Mutating a nanobody against 4a-hydroxytetrahydrobiopterin dehydratase

The starting design was a 121-residue nanobody set against the loops and strands of a gammaproteobacterial 4a-hydroxytetrahydrobiopterin dehydratase. All structures, and the effects of all mutations, were computed rather than measured.

Target sequence: MSENNNGDDICSETEIDKYLEKHLTYWVNEGFSICRKYKTSGWQSTLMAVNAVAYLAETCWHHPDLEISYDLVSVRFTNHDAGGVTKKDLEMATRVDQLLSWTPGGDHDSVLVDPPNNIIINR

Starting nanobody, numbered sequentially rather than by an antibody scheme: EVQLVESGGGLVQPGGSLRLSCAASGSIIYIINMAWYRQAPGKGRELVAGINDRDILRYADSVKGRFTISRDNAKNTLYLQMNSLRPEDTAVYYCAFLARLSGGSFYDTYWGQGTLVTVSS

Structure prediction before any mutation:
Amino acid sequence: MSENNNGDDICSETEIDKYLEKHLTYWVNEGFSICRKYKTSGWQSTLMAVNAVAYLAETCWHHPDLEISYDLVSVRFTNHDAGGVTKKDLEMATRVDQLLSWTPGGDHDSVLVDPPNNIIINR
Amino acid sequence: EVQLVESGGGLVQPGGSLRLSCAASGSIIYIINMAWYRQAPGKGRELVAGINDRDILRYADSVKGRFTISRDNAKNTLYLQMNSLRPEDTAVYYCAFLARLSGGSFYDTYWGQGTLVTVSS
Repeated sequence: MSENNNGDDICSETEIDKYLEKHLTYWVNEGFSICRKYKTSGWQSTLMAVNAVAYLAETCWHHPDLEISYDLVSVRFTNHDAGGVTKKDLEMATRVDQLLSWTPGGDHDSVLVDPPNNIIINR
Repeated sequence: EVQLVESGGGLVQPGGSLRLSCAASGSIIYIINMAWYRQAPGKGRELVAGINDRDILRYADSVKGRFTISRDNAKNTLYLQMNSLRPEDTAVYYCAFLARLSGGSFYDTYWGQGTLVTVSS
């Protein structure tokens, strides 16, 4: 129990802002948290996005705060106990973005095809 | 609708003190966190100090020991006591609240218009 776990340490504001600018351009630094609002194509897409994020969060054992309306999902990451944004929050946000924003048409290695209607509108 | 109004900025000599205030008006249901940011000419906006709804505090390394953030929840007002001011502290200071408004479904960040602090002989 003598080693620091860098994943649980609060990131500096410079570290957060640099990471968002480079990797998470739609995410906002809110001071104690980071957040992105995903626009969806309607209620069914909203619920699919919520369940996908929930599954990912459970698999990684690091959970966001979620706010939901008909066609909008807000995903917010913070370490509630530490009171700030950690490297785990940044990695989870990156994985959520990759999960929700990936499409076959945007992946040159994929032989799959895009759906007729996108689930996430503001990729 | 909400408005955040900063006050208390001005011209001060190095080593001096200023107290900034930020008062929120409008139909706020809940505030998750409040913070002061600053932006010097030619630089990006940076966090100065923050306080969340659990009273956990954050300070930029450059201001630790010199600045003190505090709040008055009954008045939805945020304060920044700035002591031992340096020329490097010269900037426009902005307050920001992460809050949910009456009639709104989501938390969002609301910004003030800023108050100028100039530290110069």

Binder residues N33 in CDR1 and N52, I56 and R58 in CDR2 gathered around the target's loop residue F32. Binder R58 and framework L47 met the target's helical E13, while binder R54 reached target H80. In CDR3, L98 rested against target E30, and F106 and Y107 lay on the target strands around E67. Each mutant was made from the best design so far, the parent, and its mutations were kept only if predicted binding improved.

The first mutation, N33E, replaced an asparagine that touched target F32 and hydrogen-bonded to the backbone of target E30. Given this change, binding was expected to diminish. The glutamate bonded to the F32 backbone instead, and its negative charge may have been unwelcome so near E30.

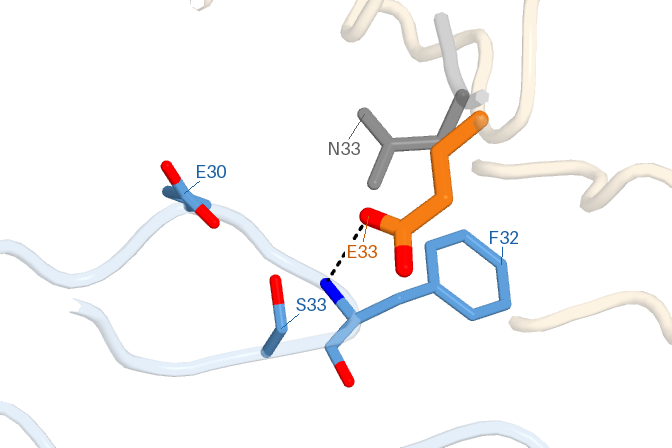
Binder N33E beside target E30, F32 and S33, with the old side chain gray, the new one orange and target residues blue. These views use one predicted model apiece and draw its polar contacts as dashes; some don't hold up in repeat predictions, and the text doesn't count them.

The next mutant paired N33T, at the same site, with F106W, replacing a ring that lay across target K37, E67, I68, S69, L72 and S74. The predicted result was a sharp deterioration in binding. Threonine lacked the bond to E30, tryptophan no longer touched K37, and binder Y107 lost its backbone bond to K37. The larger ring may have displaced CDR3, although either mutation could have contributed.

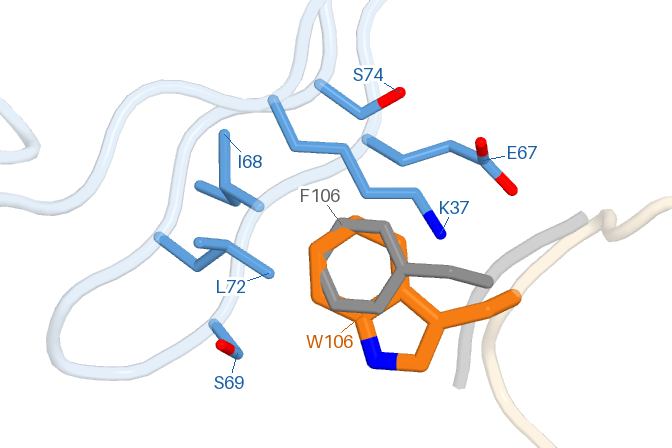
Binder F106W against target K37, E67, I68, S69, L72 and S74.

G50L and R58Q were made together in CDR2. G50 only grazed target F32, whereas R58 leaned on it, formed a salt bridge with target E13 and bonded to the backbones of target C11 and G31. This mutant was predicted to bind far less avidly than the parent. No reliable pose emerged, so crowding by leucine and loss of the positive charge remained conjectures.

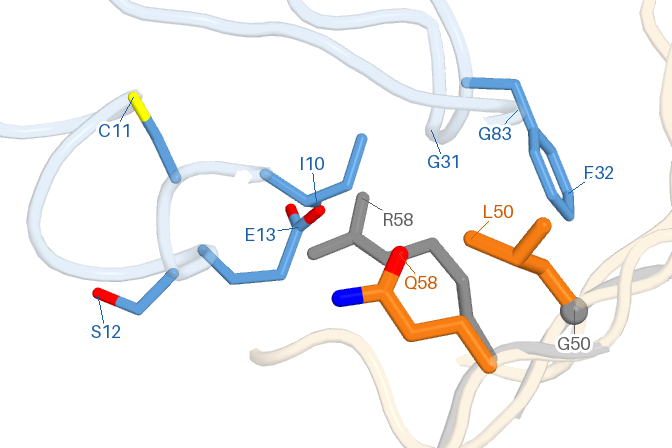
Binder G50L and R58Q laid onto the parent's pose, near target C11, E13, G31 and F32.

S105P changed a CDR3 serine that just brushed target E67. The computed change in binding was an increase, and this mutant became the parent. Proline made only marginal contact with target E67 and I68, which did not explain the gain. Because its ring restricts the backbone, it may have steadied the loop carrying binder F106 and Y107.

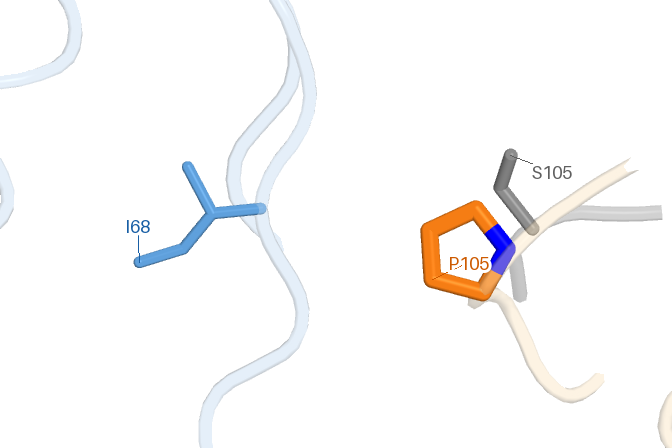
Binder S105P beside target I68.

N33S and I56Y altered the asparagine bonded to target E30 and an isoleucine resting on target G83. With both in place, the nanobody was predicted to bind more tightly, and both were carried forward. Serine kept contact with target F32 but gave up the E30 bond. Tyrosine covered target A82 and G83 and bonded to the backbone of target D81. Its longer reach and hydroxyl group plausibly suited that loop, but neither mutation was tested alone.

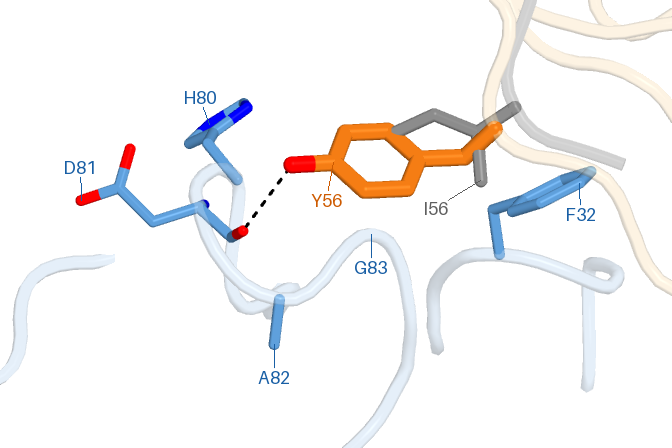
Binder I56Y with target F32 and the loop from H80 to G83.

F106V and T109L changed the CDR3 ring on the target strands and a threonine at the fringe of target E30. For this pair, weaker binding was expected. Valine lost target I68 and S69, and leucine only skimmed target V28, N29 and E30. Binder P105 gained contact with S69, and Y107 a backbone bond to target R76, but these perhaps could not make up for the missing ring.

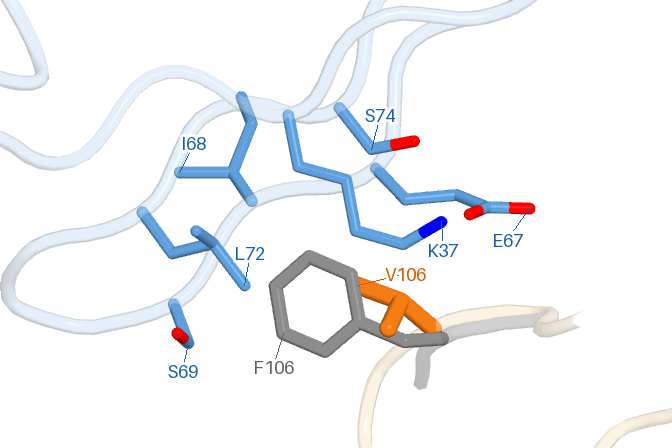
Binder F106V against target K37, E67, I68, S69, L72 and S74.

L98A and D108M, also in CDR3, replaced the leucine against target E30 and an aspartate that, in this parent, formed a salt bridge with target K37. The upshot was a steep fall in predicted binding. The mutant could not be placed with confidence, leaving it unclear whether lost packing, lost charge or an altered loop shape was responsible.

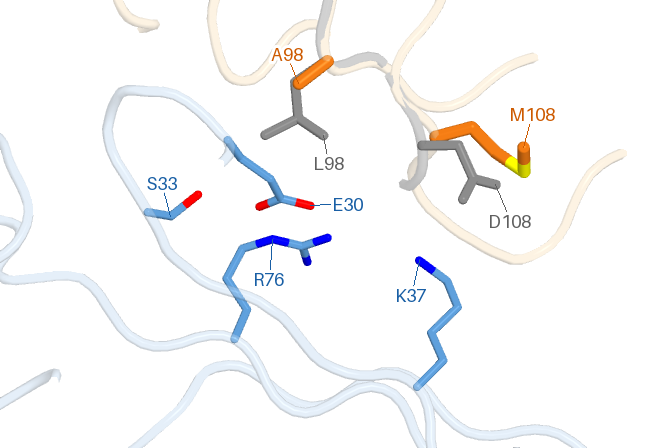
Binder L98A and D108M laid onto the parent's pose, near target E30, S33, K37 and R76.

P105Y replaced the proline lying at the edge of target E67 and I68. The mutant was expected to bind less avidly than the parent. Despite its size, tyrosine scarcely reached target E67 and S69. Proline had now outperformed both a small and a large side chain, suggesting that this position mattered through loop shape.

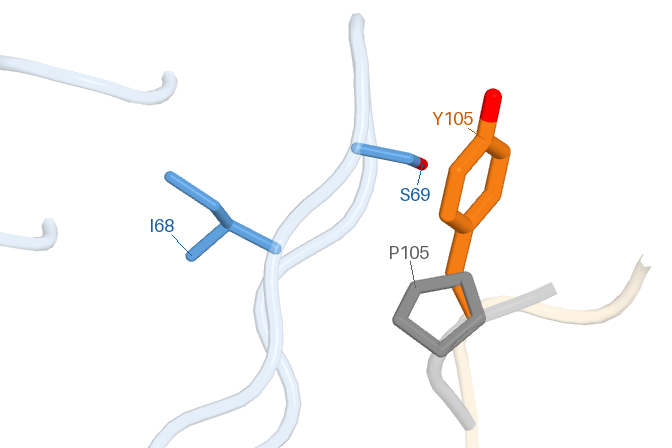
Binder P105Y beside target I68 and S69.

Y107F removed the hydroxyl from a tyrosine that lay against target E67 and bonded through its own backbone to target K37 and E67. The computed change in binding was negligible, and the parent kept its tyrosine. Phenylalanine preserved all these contacts, so the hydroxyl appeared dispensable.

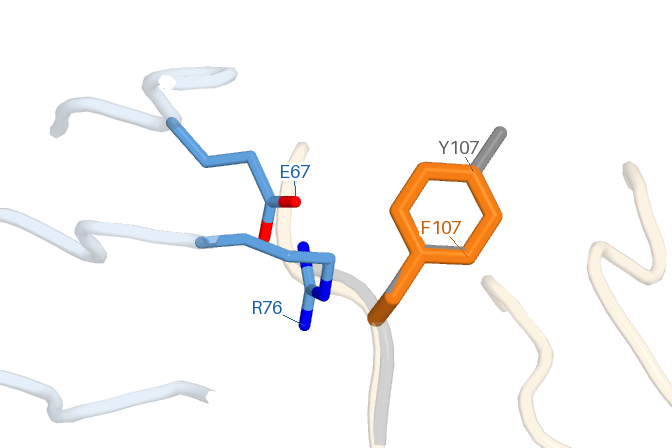
Binder Y107F beside target E67 and R76.

Y56G and R58P changed the CDR2 tyrosine on target D81, A82 and G83 and the arginine engaging target C11, E13, G31 and F32. Once these were introduced, the nanobody was predicted to bind far more loosely. There was no trustworthy pose to inspect. Neither replacement could supply the former side-chain bonds, and glycine and proline might also have disturbed the backbone.

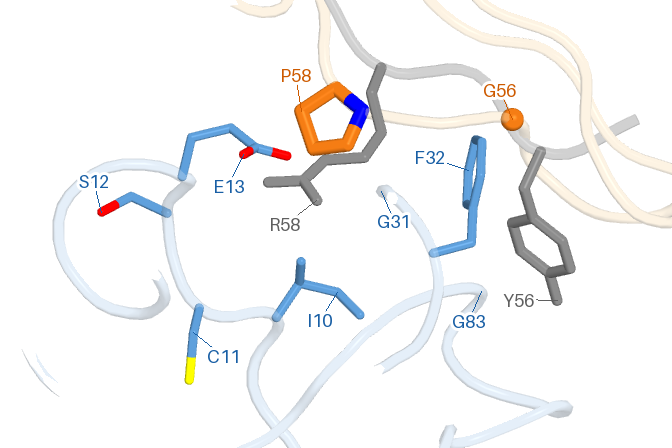
Binder Y56G and R58P laid onto the parent's pose, near target C11, E13, G31, F32 and G83.

D108E lengthened the acidic side chain paired with target K37. Given this mutation, binding was expected to be essentially unaltered, and the parent was retained. Glutamate formed the same salt bridge, suggesting that the site accommodated either length.

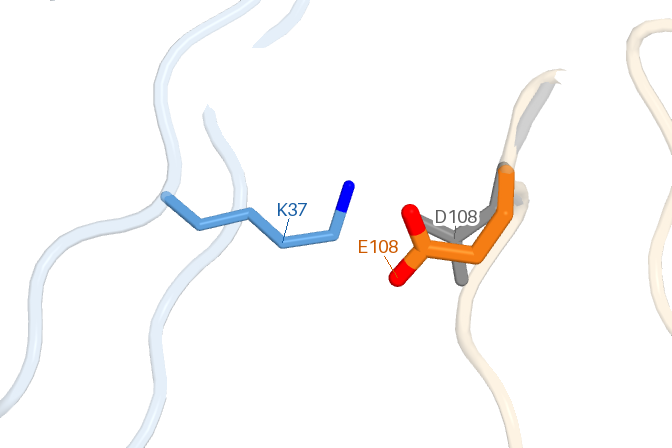
Binder D108E beside target K37.

R58K and F106H exchanged the arginine paired with target E13 and the phenylalanine on the target strands. The outcome was improved predicted binding, and this mutant became the parent. Lysine kept the E13 salt bridge and the contacts with target G31 and F32, but lost the bond to target C11. Histidine lay against target E67, I68, L72 and V73 and hydrogen-bonded to target S69 and S74. Binder P105 also settled against S69, while binder positions 106 and 108 lost their respective packing and salt bridge with target K37. A polar ring plausibly suited a patch mixing serines with hydrophobic residues, although the gain could not be assigned to either mutation alone.

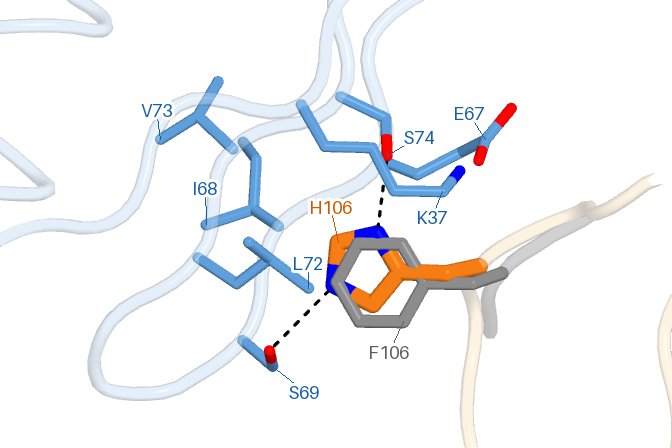
Binder F106H against target K37, E67, I68, S69, L72, V73 and S74.

S33E replaced the binder's CDR1 serine, which touched target F32. This mutant was predicted to bind less avidly than the parent. Glutamate added hydrogen bonds to the F32 backbone and to the target's own S33, yet it had now been unfavorable in two backgrounds. The cost of stripping water from a carboxylate, or repulsion from target E30, may have outweighed those bonds.

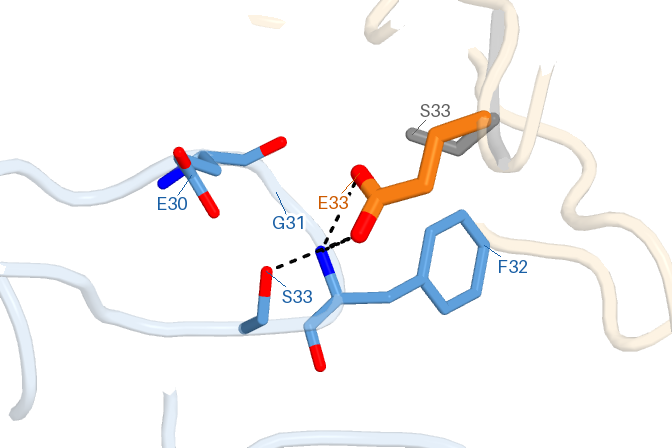
Binder S33E among target E30, G31, F32 and S33.

Y107N and T109N replaced the tyrosine held against target K37 and E67 and the threonine grazing target E30. The computed change in binding was a decrease. N107 retained the backbone bonds and added a bond to E67, N109 bonded to E30, and binder D108 regained its salt bridge with K37. These gains did not explain the result; possibly the aromatic ring was worth more than polar contacts that had to compete with water.

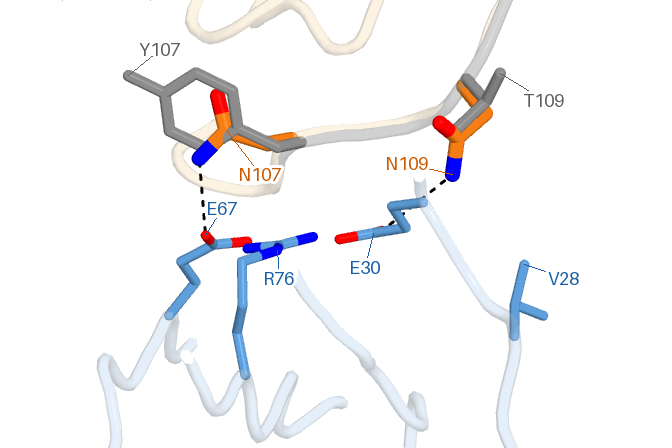
Binder Y107N and T109N with target V28, E30, E67 and R76.

R54I and Y107W changed a CDR2 arginine, which bonded to the backbone of target H80 and formed a salt bridge with target D81, and the tyrosine on target E67. With these substitutions, the nanobody was expected to bind much more loosely. Its placement was too uncertain to reveal contacts. Losing the arginine's interactions, enlarging the ring, or both could have been responsible.

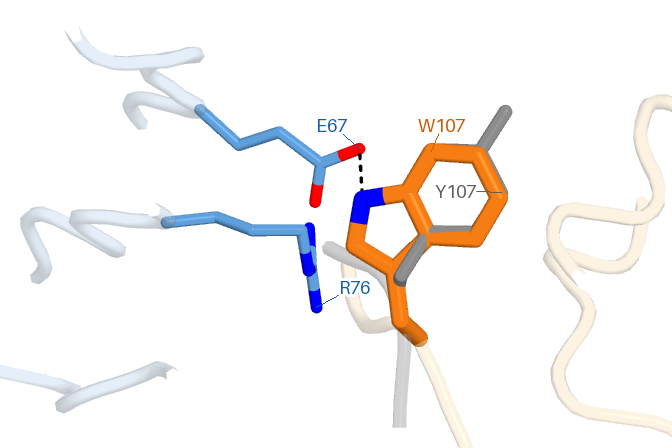
Binder Y107W beside target E67 and R76.

The best design overall carried N33S, I56Y, R58K, S105P and F106H. Its interface was modelled with confidence, and its predicted binding was far better than that of the starting design.

Final sequence: EVQLVESGGGLVQPGGSLRLSCAASGSIIYIISMAWYRQAPGKGRELVAGINDRDYLKYADSVKGRFTISRDNAKNTLYLQMNSLRPEDTAVYYCAFLARLSGGPHYDTYWGQGTLVTVSS

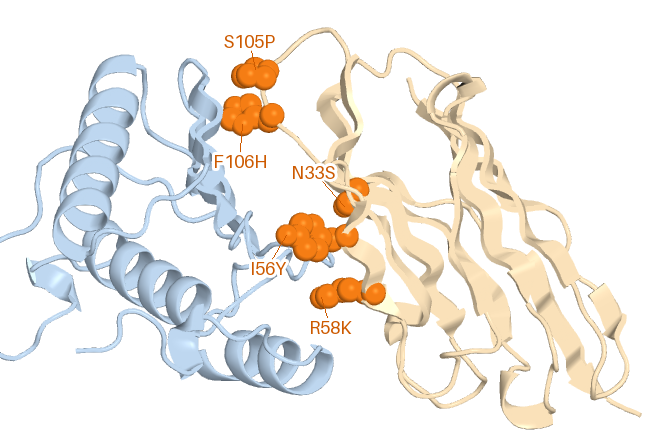
The final complex, with the target pale blue, the binder pale orange and side chains that differ from the start shown as orange spheres.

The predictions favored a binder that held two regions of this target. Around the target's F32 loop and nearby helix, they favored a small neutral residue at binder position 33 and a positive side chain at 58 facing target E13, supported by the unmutated L47 and N52. Binder R54 and Y56 offered a positive charge and a hydrogen-bonding ring to the target loop from H80 to G83. On the target strands, the preferred CDR3 had proline at 105, a compact ring able to bond to serines at 106, and tyrosine or phenylalanine at 107, with L98 retained against target E30. Many of these preferences rested on paired mutations and were therefore tentative.

The predictions argued most directly against glutamate at binder position 33 and against giving up proline at 105. They also disfavored combinations that removed the positive charge at 54 or 58, put valine or tryptophan at 106, put asparagine or tryptophan at 107, or replaced L98 and D108 together. Extra hydrogen bonds alone were no assurance of better predicted binding.